Researcher: The target is a Micromonosporaceae anti-sigma factor antagonist: MPDEIVTNLDRDAGTTTVALQGEVDVLTVDQVRVALEEALAVRPREIVVELRDLSFIDSTGLGALIFGFQRARDAGIRFRLAHPSRPVHQILMLSGLLEVVEVTL

The starting antibody Fv is: VH: QITLKESGPTLVKPTQTLTLTCTVSGFSLTEVGVNWIRQPPGKALEWLGVIYSEGGKNYNAAFMSRLTITKDNSKNQVVLTMNNMDPVDTATYYCARRGGIFTPFAFEYWGQGTLVTVSS VL: DIQMTQSPSSLSASVGDRVTITCKASQDIYKVLAWYQQKPGKAPKLLIYDADRRATGVPDRFSGSGYGTDFTFTISSLQPEDIATYFCQQGFFGPSTFGQGTKLEIK

Structure prediction before any mutation:
């Protein structure tokens, strides 16, 4: 199954982690949307999107992350991005998301 | 209370370099970036660029060859430098910041603006 | 760059009228759209963010709607102090870009 973009939806101590891998684009972004919806439904204290293994994200993936952030913010759930690669970090920076969402490097 | 205020010359001759300073209060430049936005008389706002909290910069491609944004976190100052000014660069120049977690993609806080006229 | 196209460019209406302004994005910006009011000689003031949420202290006669590429700003009952130019802005991707503005006048 060579197209899996979400490797893990994990819950630990009030934190739900959505781990992304590979490339997020129009063909794969629905997996991200589903994972974020599932994470939001848990109603954790915090959602962490793990980006260590993500090599590429386009505007559709960026839209999914922004929508997830907005949903989390409105529900009082802390939302954080973790370990973006340099190329992914640059894309996130262009959106302005890095100015408002916590990022762990 | 969050404030931003632009200061610098109001008249610049063609080919000269414009330097404007944005002095901020009520937040730290290590927490959020500051943007420069200008408005030519009677025209749309134009985003010029940003300096992020960690010191990274992003410039509008239309201006990047002559635009520099720097900051001094300890002085609460962000500096815009624009080389080779031309009469078409006459505009009100604003510094602005995004609204943080509640209004993260909009410019909630603006300076009062300073009109810069470029003429002989 | 994402282009923002506003309509109409100017508008004249009476106190108490319902006013509608539209903004169209050249590509999908989801709900990452803001509306601003700008009075002569003043900086823009944020009215609406995330397409449909009012900023703090903004009267409830101001509202917004839309998703994707087509967005609408409404003043439900125009007041004399609403004379201004109104702008949309996308903050989704690339350089932040603004609509060209709609100048609103009271008859």
């Amino acid at each position: 199954m060579p197209d899996e973009i979400v490797t893990n939806l994990d819950r630990d101590a009030g934190t739900t982690t959505v781990a992304l891998q590979g490339e997020v684009d129009v063909l794969t972004v629905d997996q991200v949307r589903v994972a974020l919806e599932e994470a939001l439904a848990v109603r954790p204290r915090e959602i962490v999107v793990e980006l260590r293994d993500l090599s590429f994200i386009d505007s559709t993936g960026l839209g999914a992350l922004i929508f997830g952030f907005q949903r989390a913010r409105d529900a009082g759930i802390r939302f954080r991005l973790a370990h973006p690669s340099r190329p992914v970090h640059q894309i996130l920076m262009l959106s302005g998301l890095l100015e408002v969402v916590e990022v762990t490097l | 209370q969050i404030t931003l205020k632009e200061s610098g010359p109001t008249l610049v001759k063609p080919t000269q370099t414009l330097t404007l300073t944005c002095t901020v209060s009520g937040f730290s430049l290590t927490e959020v970036g500051v943007n420069w936005i200008r408005q030519p008389p009677g025209k749309a706002l134009e985003w010029l660029g940003v300096i992020y909290s960690e010191g990274g910069k992003n410039y509008n491609a239309a201006f990047m060859s002559r635009l520099t944004i720097t900051k001094d976190n300890s002085k609460n100052q962000v500096v815009l430098t624009m080389n080779n000014m031309d009469p078409v660069d006459t505009a009100t120049y604003y510094c602005a910041r995004r609204g943080g977690i509640f209004t993260p993609f909009a410019f909630e806080y603006w300076g009062q603006g300073t009109l810069v006229t470029v003429s002989s | 760059d994402i282009q923002m196209t506003q309509s109409p460019s100017s508008l004249s209406a009476s106190v108490g009228d319902r006013v509608t302004i539209t903004c169209k994005a050249s590509q999908d910006i989801y709900k990452v759209l803001a509306w601003y009011q700008q009075k002569p000689g003043k900086a823009p003031k944020l009215l609406i963010y995330d397409a449909d949420r009012r900023a703090t202290g903004v009267p409830d006669r101001f509202s917004g709607s839309g998703y994707g590429t087509d967005f609408t700003f409404t003043i439900s009952s125009l007041q004399p102090e609403d004379i201004a130019t109104y702008f949309c802005q996308q903050g989704f991707f690339g350089p932040s870009t603004f609509g060209q503005g709609t100048k609103l006048e009271i008859k």

Where do they meet?

Modeller: At a largely helical site. Target L62, I66, F69 and the stretch from M93 to V100 offer hydrophobic surface, with charges at R73, D74, E99 and E102. Numbering is sequential along each chain; binder residues are marked heavy or light, and the rest are the target's. All structures and effects here are predicted by a model, not measured.

Researcher: What does heavy Y52R do?

Modeller: It is favored by the calculation and becomes the current lead. In CDR-H2, arginine gives up tyrosine's hydrogen bond to the M93 backbone but still lies against M93 and E99. The benefit may arise elsewhere: heavy F105 reaches G96, and light G94 gains a backbone hydrogen bond with L94.

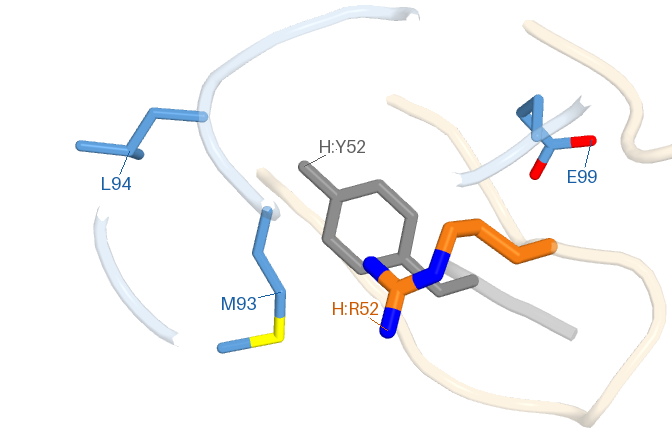
Heavy Y52R, old side chain gray and new orange, with target M93, L94 and E99 in blue. In every panel, a dashed line is a polar contact in that particular model; only those that persist from model to model count as bonds in the text.

Researcher: And heavy V32Y + R52Y?

Modeller: The pair is expected to hurt. It restores tyrosine against M93 and enlarges a CDR-H1 valine that only grazes E99. The variant cannot be placed reliably, so its contacts are unknown.

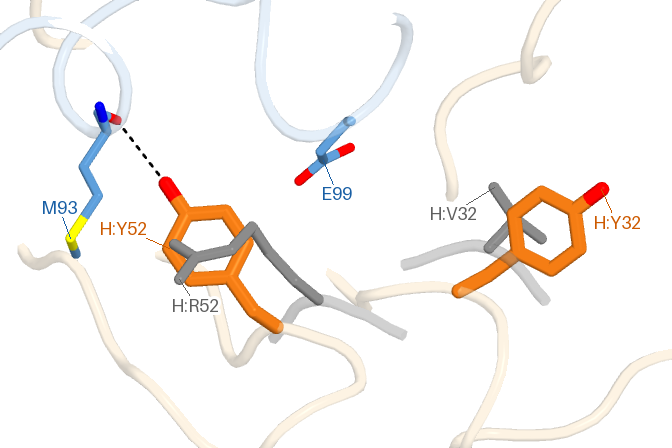
Heavy V32Y + R52Y near target M93 and E99.

Researcher: What about heavy N58H + F102I with light F93V + G94S?

Modeller: That is strongly disfavored, with no dependable pose. It removes aromatic rings from heavy 102, against R73, and light 93, against L62 and L94. Lost packing may matter, but no edit is isolated.

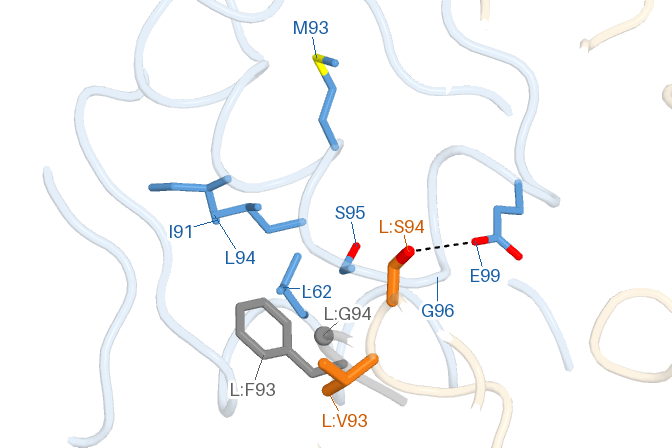
Light F93V + G94S near target L62 and L94.

Researcher: Heavy S53T + F102H?

Modeller: The prediction is essentially unchanged, so the current lead stays. In CDR-H3, histidine keeps the backbone hydrogen bond to R73 but not the packing. Around E99, a new salt bridge from heavy R98 may offset a lost hydrogen bond from heavy G33.

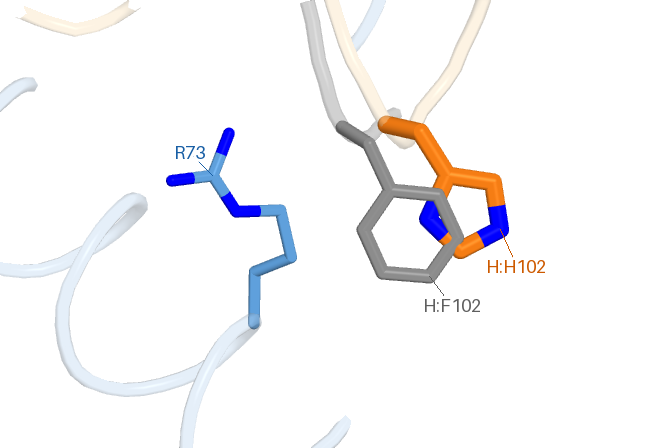
Heavy F102H beside target R73.

Researcher: How about heavy R52N + F105A with light Y30F + D50L?

Modeller: By the model, binding is far less likely, and the pose is uncertain. Alanine removes the ring lying against I66, F69 and L97, while leucine cannot replace aspartate's hydrogen bond to Q70 or salt bridge with R73. Either loss could contribute.

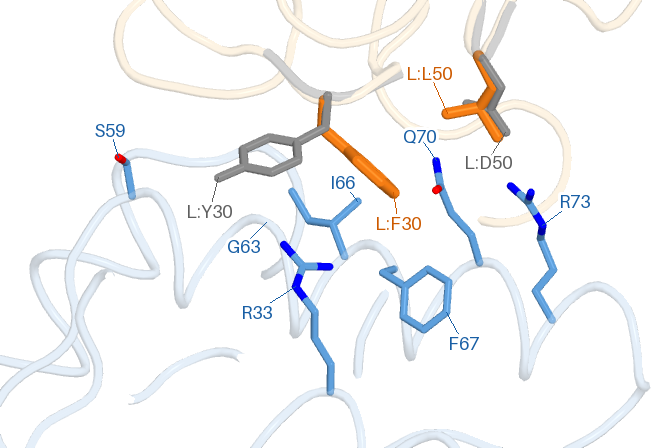
Light Y30F + D50L, overlaid on the earlier pose, near target G63, Q70 and R73.

Researcher: Heavy G33L + light G94N?

Modeller: The calculation disfavors it. Leucine trades glycine's backbone hydrogen bond to E99 for packing, while asparagine retains the backbone bond with L94. Heavy R52 loses contact with E99 and heavy I101 with F69, suggesting that added bulk displaces neighbors.

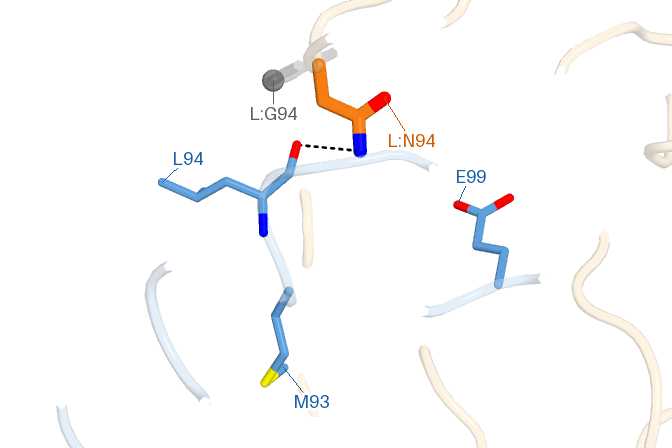
Light G94N near target M93, L94 and E99.

Researcher: What happens with light F93L + G94Q?

Modeller: These CDR-L3 edits are expected to help, and both carry forward. Leucine gives up phenylalanine's packing against L62 and L94, while glutamine exchanges the L94 backbone bond for contact with S95 and G96. Heavy R98 also hydrogen-bonds to the E99 backbone and heavy F105 reaches V100, so this stretch may fit better overall.

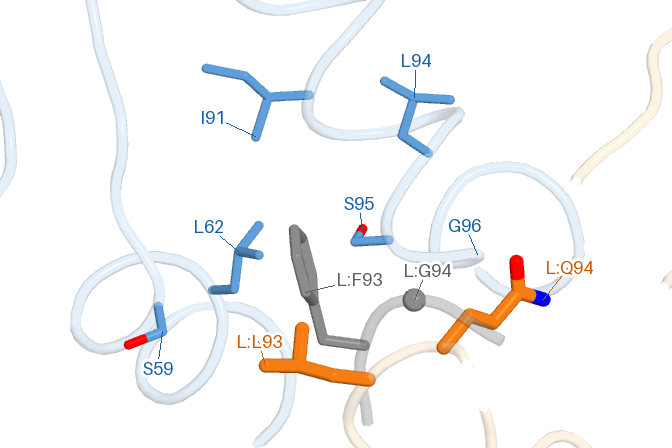
Light F93L + G94Q with target L62, L94, S95 and G96.

Researcher: And heavy R52F + F102R + P104N with light R53Y?

Modeller: This variant is more likely to bind, by the model, and becomes the current lead. Heavy F52 adds hydrophobic contact with L94. Heavy R102 leaves R73 for a salt bridge with E102 and a backbone hydrogen bond with V100, despite approaching positive R78. Heavy N104 loses proline's packing against F69 and V100. Light Y53 replaces the D74 salt bridge with a hydrogen bond, removing a like charge near R73. Their contributions cannot be separated.

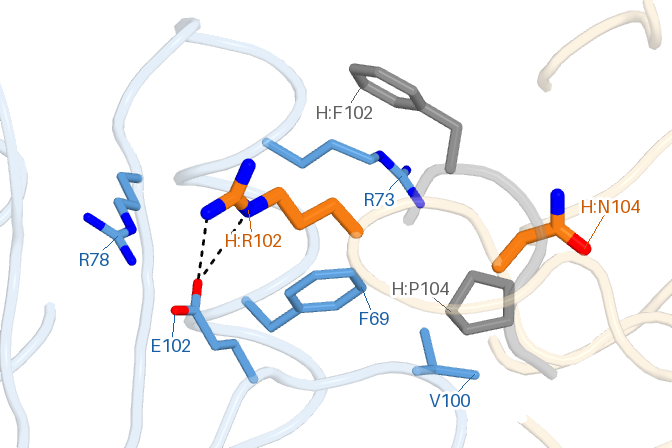
Heavy F102R + P104N, old binder overlaid on the new pose, near target R73, R78, V100 and E102.

Researcher: Heavy V32N + G33N + E54Y with light F92S?

Modeller: It is expected to hurt greatly, and no clear pose emerges. Serine removes a ring spanning S59, L62, G63 and I66, a plausible cost, though the heavy edits also alter residues touching M93 and E99.

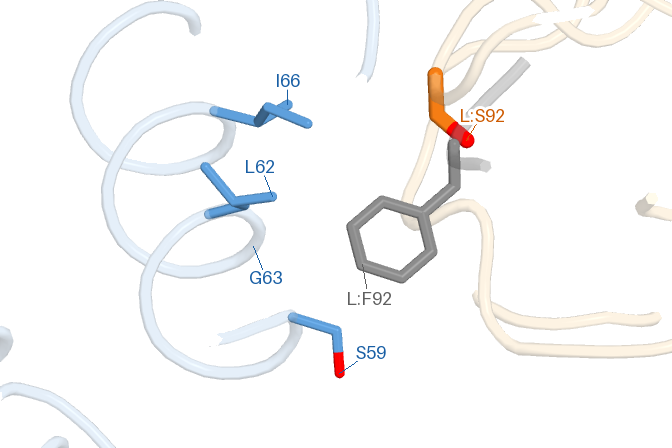
Light F92S beside target S59, L62, G63 and I66.

Researcher: What about light Y30Q + V32T?

Modeller: The calculation strongly disfavors this CDR-L1 pair, leaving its placement unresolved. Tyrosine covers G63, where the absent side chain lets a ring approach the helix, and valine brushes I66 and Q70. More polar replacements may suit that surface poorly.

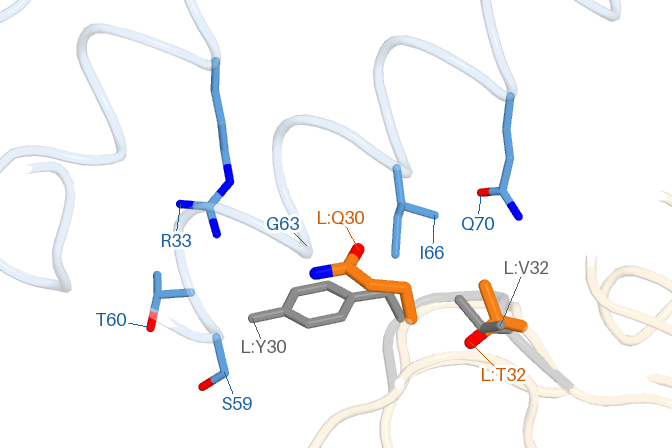
Light Y30Q + V32T near target G63, I66 and Q70.

Researcher: Light Q94G alone?

Modeller: Binding becomes much less likely in the model, with no reliable pose. Glutamine only skims L94, S95 and G96 in the current lead, so contacts hardly explain this. Earlier leads tolerate glycine; perhaps its flexibility costs more once the surrounding residues change.

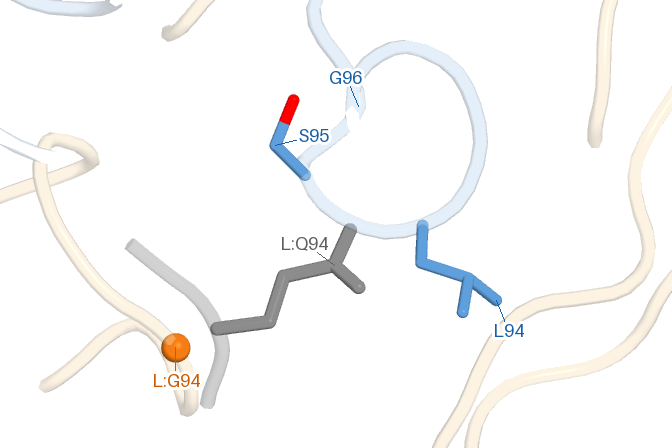
Light Q94G, overlaid on the earlier pose, near target L94, S95 and G96.

Researcher: Heavy F105I + light Y53D?

Modeller: That is heavily disfavored, and the model cannot settle its position. Isoleucine may not span I66, F69 and V100 as phenylalanine does, and aspartate would put a negative charge where tyrosine hydrogen-bonds to acidic D74.

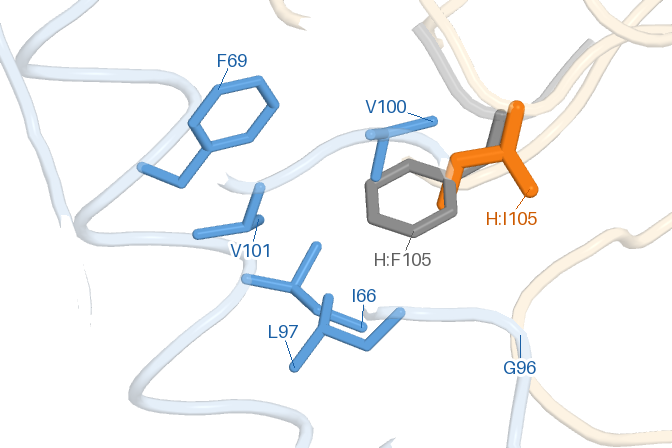
Heavy F105I among target I66, F69 and V100.

Researcher: What does heavy E54V do?

Modeller: It is expected to hurt badly. This CDR-H2 glutamate rests against M93, and the variant has no trustworthy pose. That contact alone does not explain so large an effect.

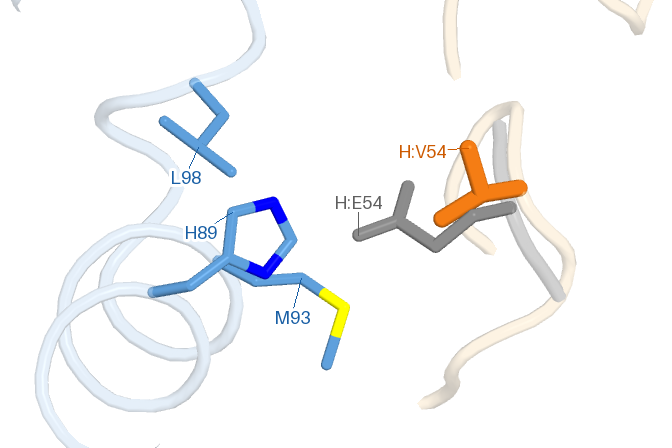
Heavy E54V, overlaid on the earlier pose, near target H89, M93 and L98.

Researcher: Heavy G33D + light D50I?

Modeller: The model finds it far less likely to bind and gives no firm placement. Aspartate could repel E99, which the glycine backbone hydrogen-bonds, while isoleucine removes the CDR-L2 carboxylate that engages Q70 and R73.

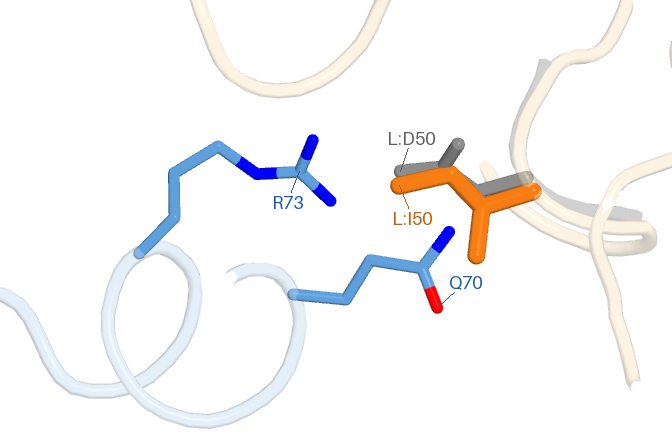
Light D50I, overlaid on the earlier pose, beside target Q70 and R73.

Researcher: And heavy F52Y + N104L?

Modeller: It is sharply disfavored, with uncertain geometry. Tyrosine adds a hydroxyl where phenylalanine meets M93, L94 and E99, and leucine replaces an asparagine with little target contact. The starting design accommodates that tyrosine, so the hydroxyl cannot simply be blamed.

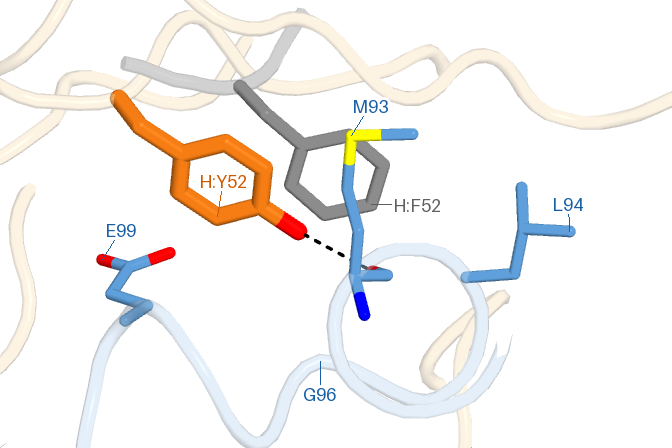
Heavy F52Y near target M93, L94 and E99.

Researcher: Heavy N58F + light Y53K?

Modeller: The calculation favors it, making it the current lead. In CDR-H2, phenylalanine lies against L94 in place of asparagine's hydrogen bond to its backbone. Lysine restores a D74 salt bridge, though near positive R73. Heavy F52 gains L98, and heavy N35 hydrogen-bonds to E99 as heavy G33 lets go. Hydrophobic coverage, charge pairing or both may account for the gain.

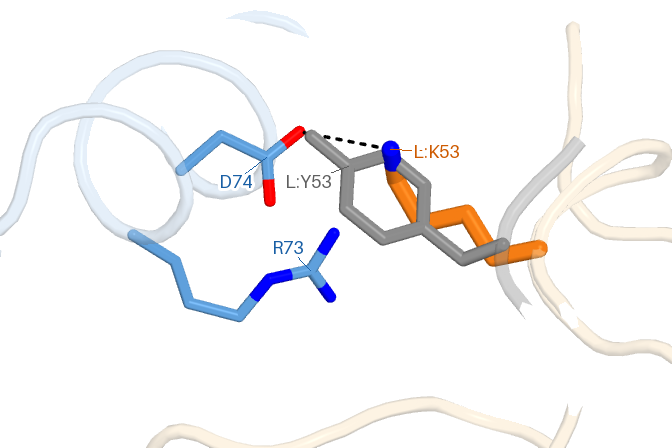
Light Y53K beside target R73 and D74.

Researcher: Heavy R98G + I101G + T103S with light Q94G?

Modeller: These are expected to hurt severely, and the pose changes. The shortened CDR-H3 side chains come with loss of the E99 salt bridge, packing against V100 and E102, and a backbone hydrogen bond to R73. Light 94 also releases L94 and S95.

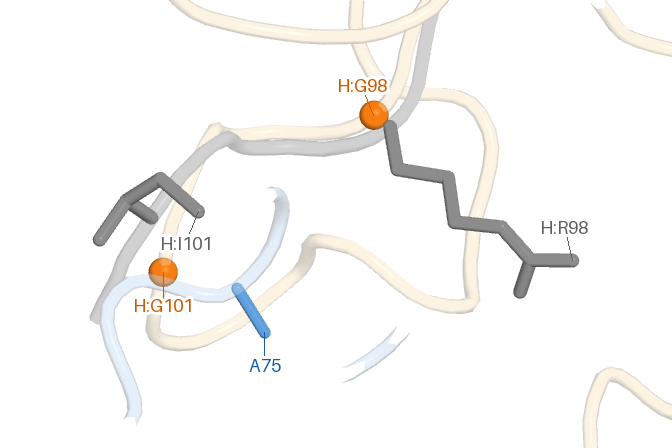
Heavy R98G + I101G, old binder overlaid on the new pose, with target A75.

Researcher: Which design comes out best overall?

Modeller: The one carrying heavy Y52F + N58F + F102R + P104N and light R53K + F93L + G94Q. It is strongly favored over the start, with a confidently predicted interface: VH: QITLKESGPTLVKPTQTLTLTCTVSGFSLTEVGVNWIRQPPGKALEWLGVIFSEGGKFYNAAFMSRLTITKDNSKNQVVLTMNNMDPVDTATYYCARRGGIRTNFAFEYWGQGTLVTVSS VL: DIQMTQSPSSLSASVGDRVTITCKASQDIYKVLAWYQQKPGKAPKLLIYDADKRATGVPDRFSGSGYGTDFTFTISSLQPEDIATYFCQQGFLQPSTFGQGTKLEIK

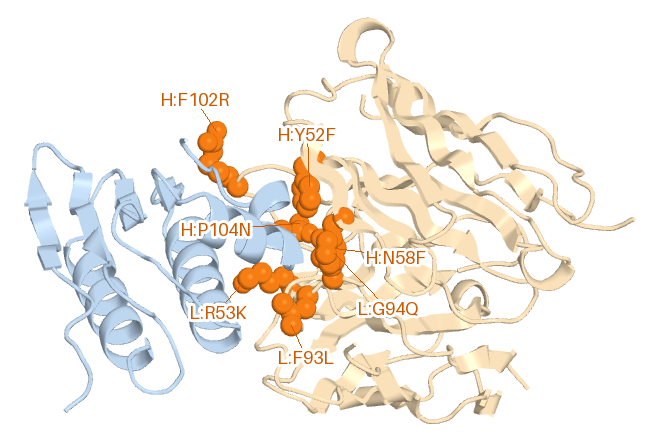
The final complex, target pale blue and binder pale orange, with side chains that differ from the start as orange spheres.

Researcher: What does this target want from a binder?

Modeller: The predictions favor aromatic rings over its nonpolar surface: heavy F105 against I66, F69, L97 and V100, heavy F52 and F58 around M93 and L94, and light Y30 and F92 near G63. Around these, they favor complementary charges: light D50 with R73, light K53 with D74, heavy R98 with E99 and heavy R102 with E102.

Single edits support keeping light Q94, beside L94 and S95, and heavy E54; most other preferences are inferred from combined edits. The predictions argue against shrinking the central rings, placing acids beside D74 or E99, enlarging heavy G33, making light D50 hydrophobic, or cutting contacting loop residues down to glycine.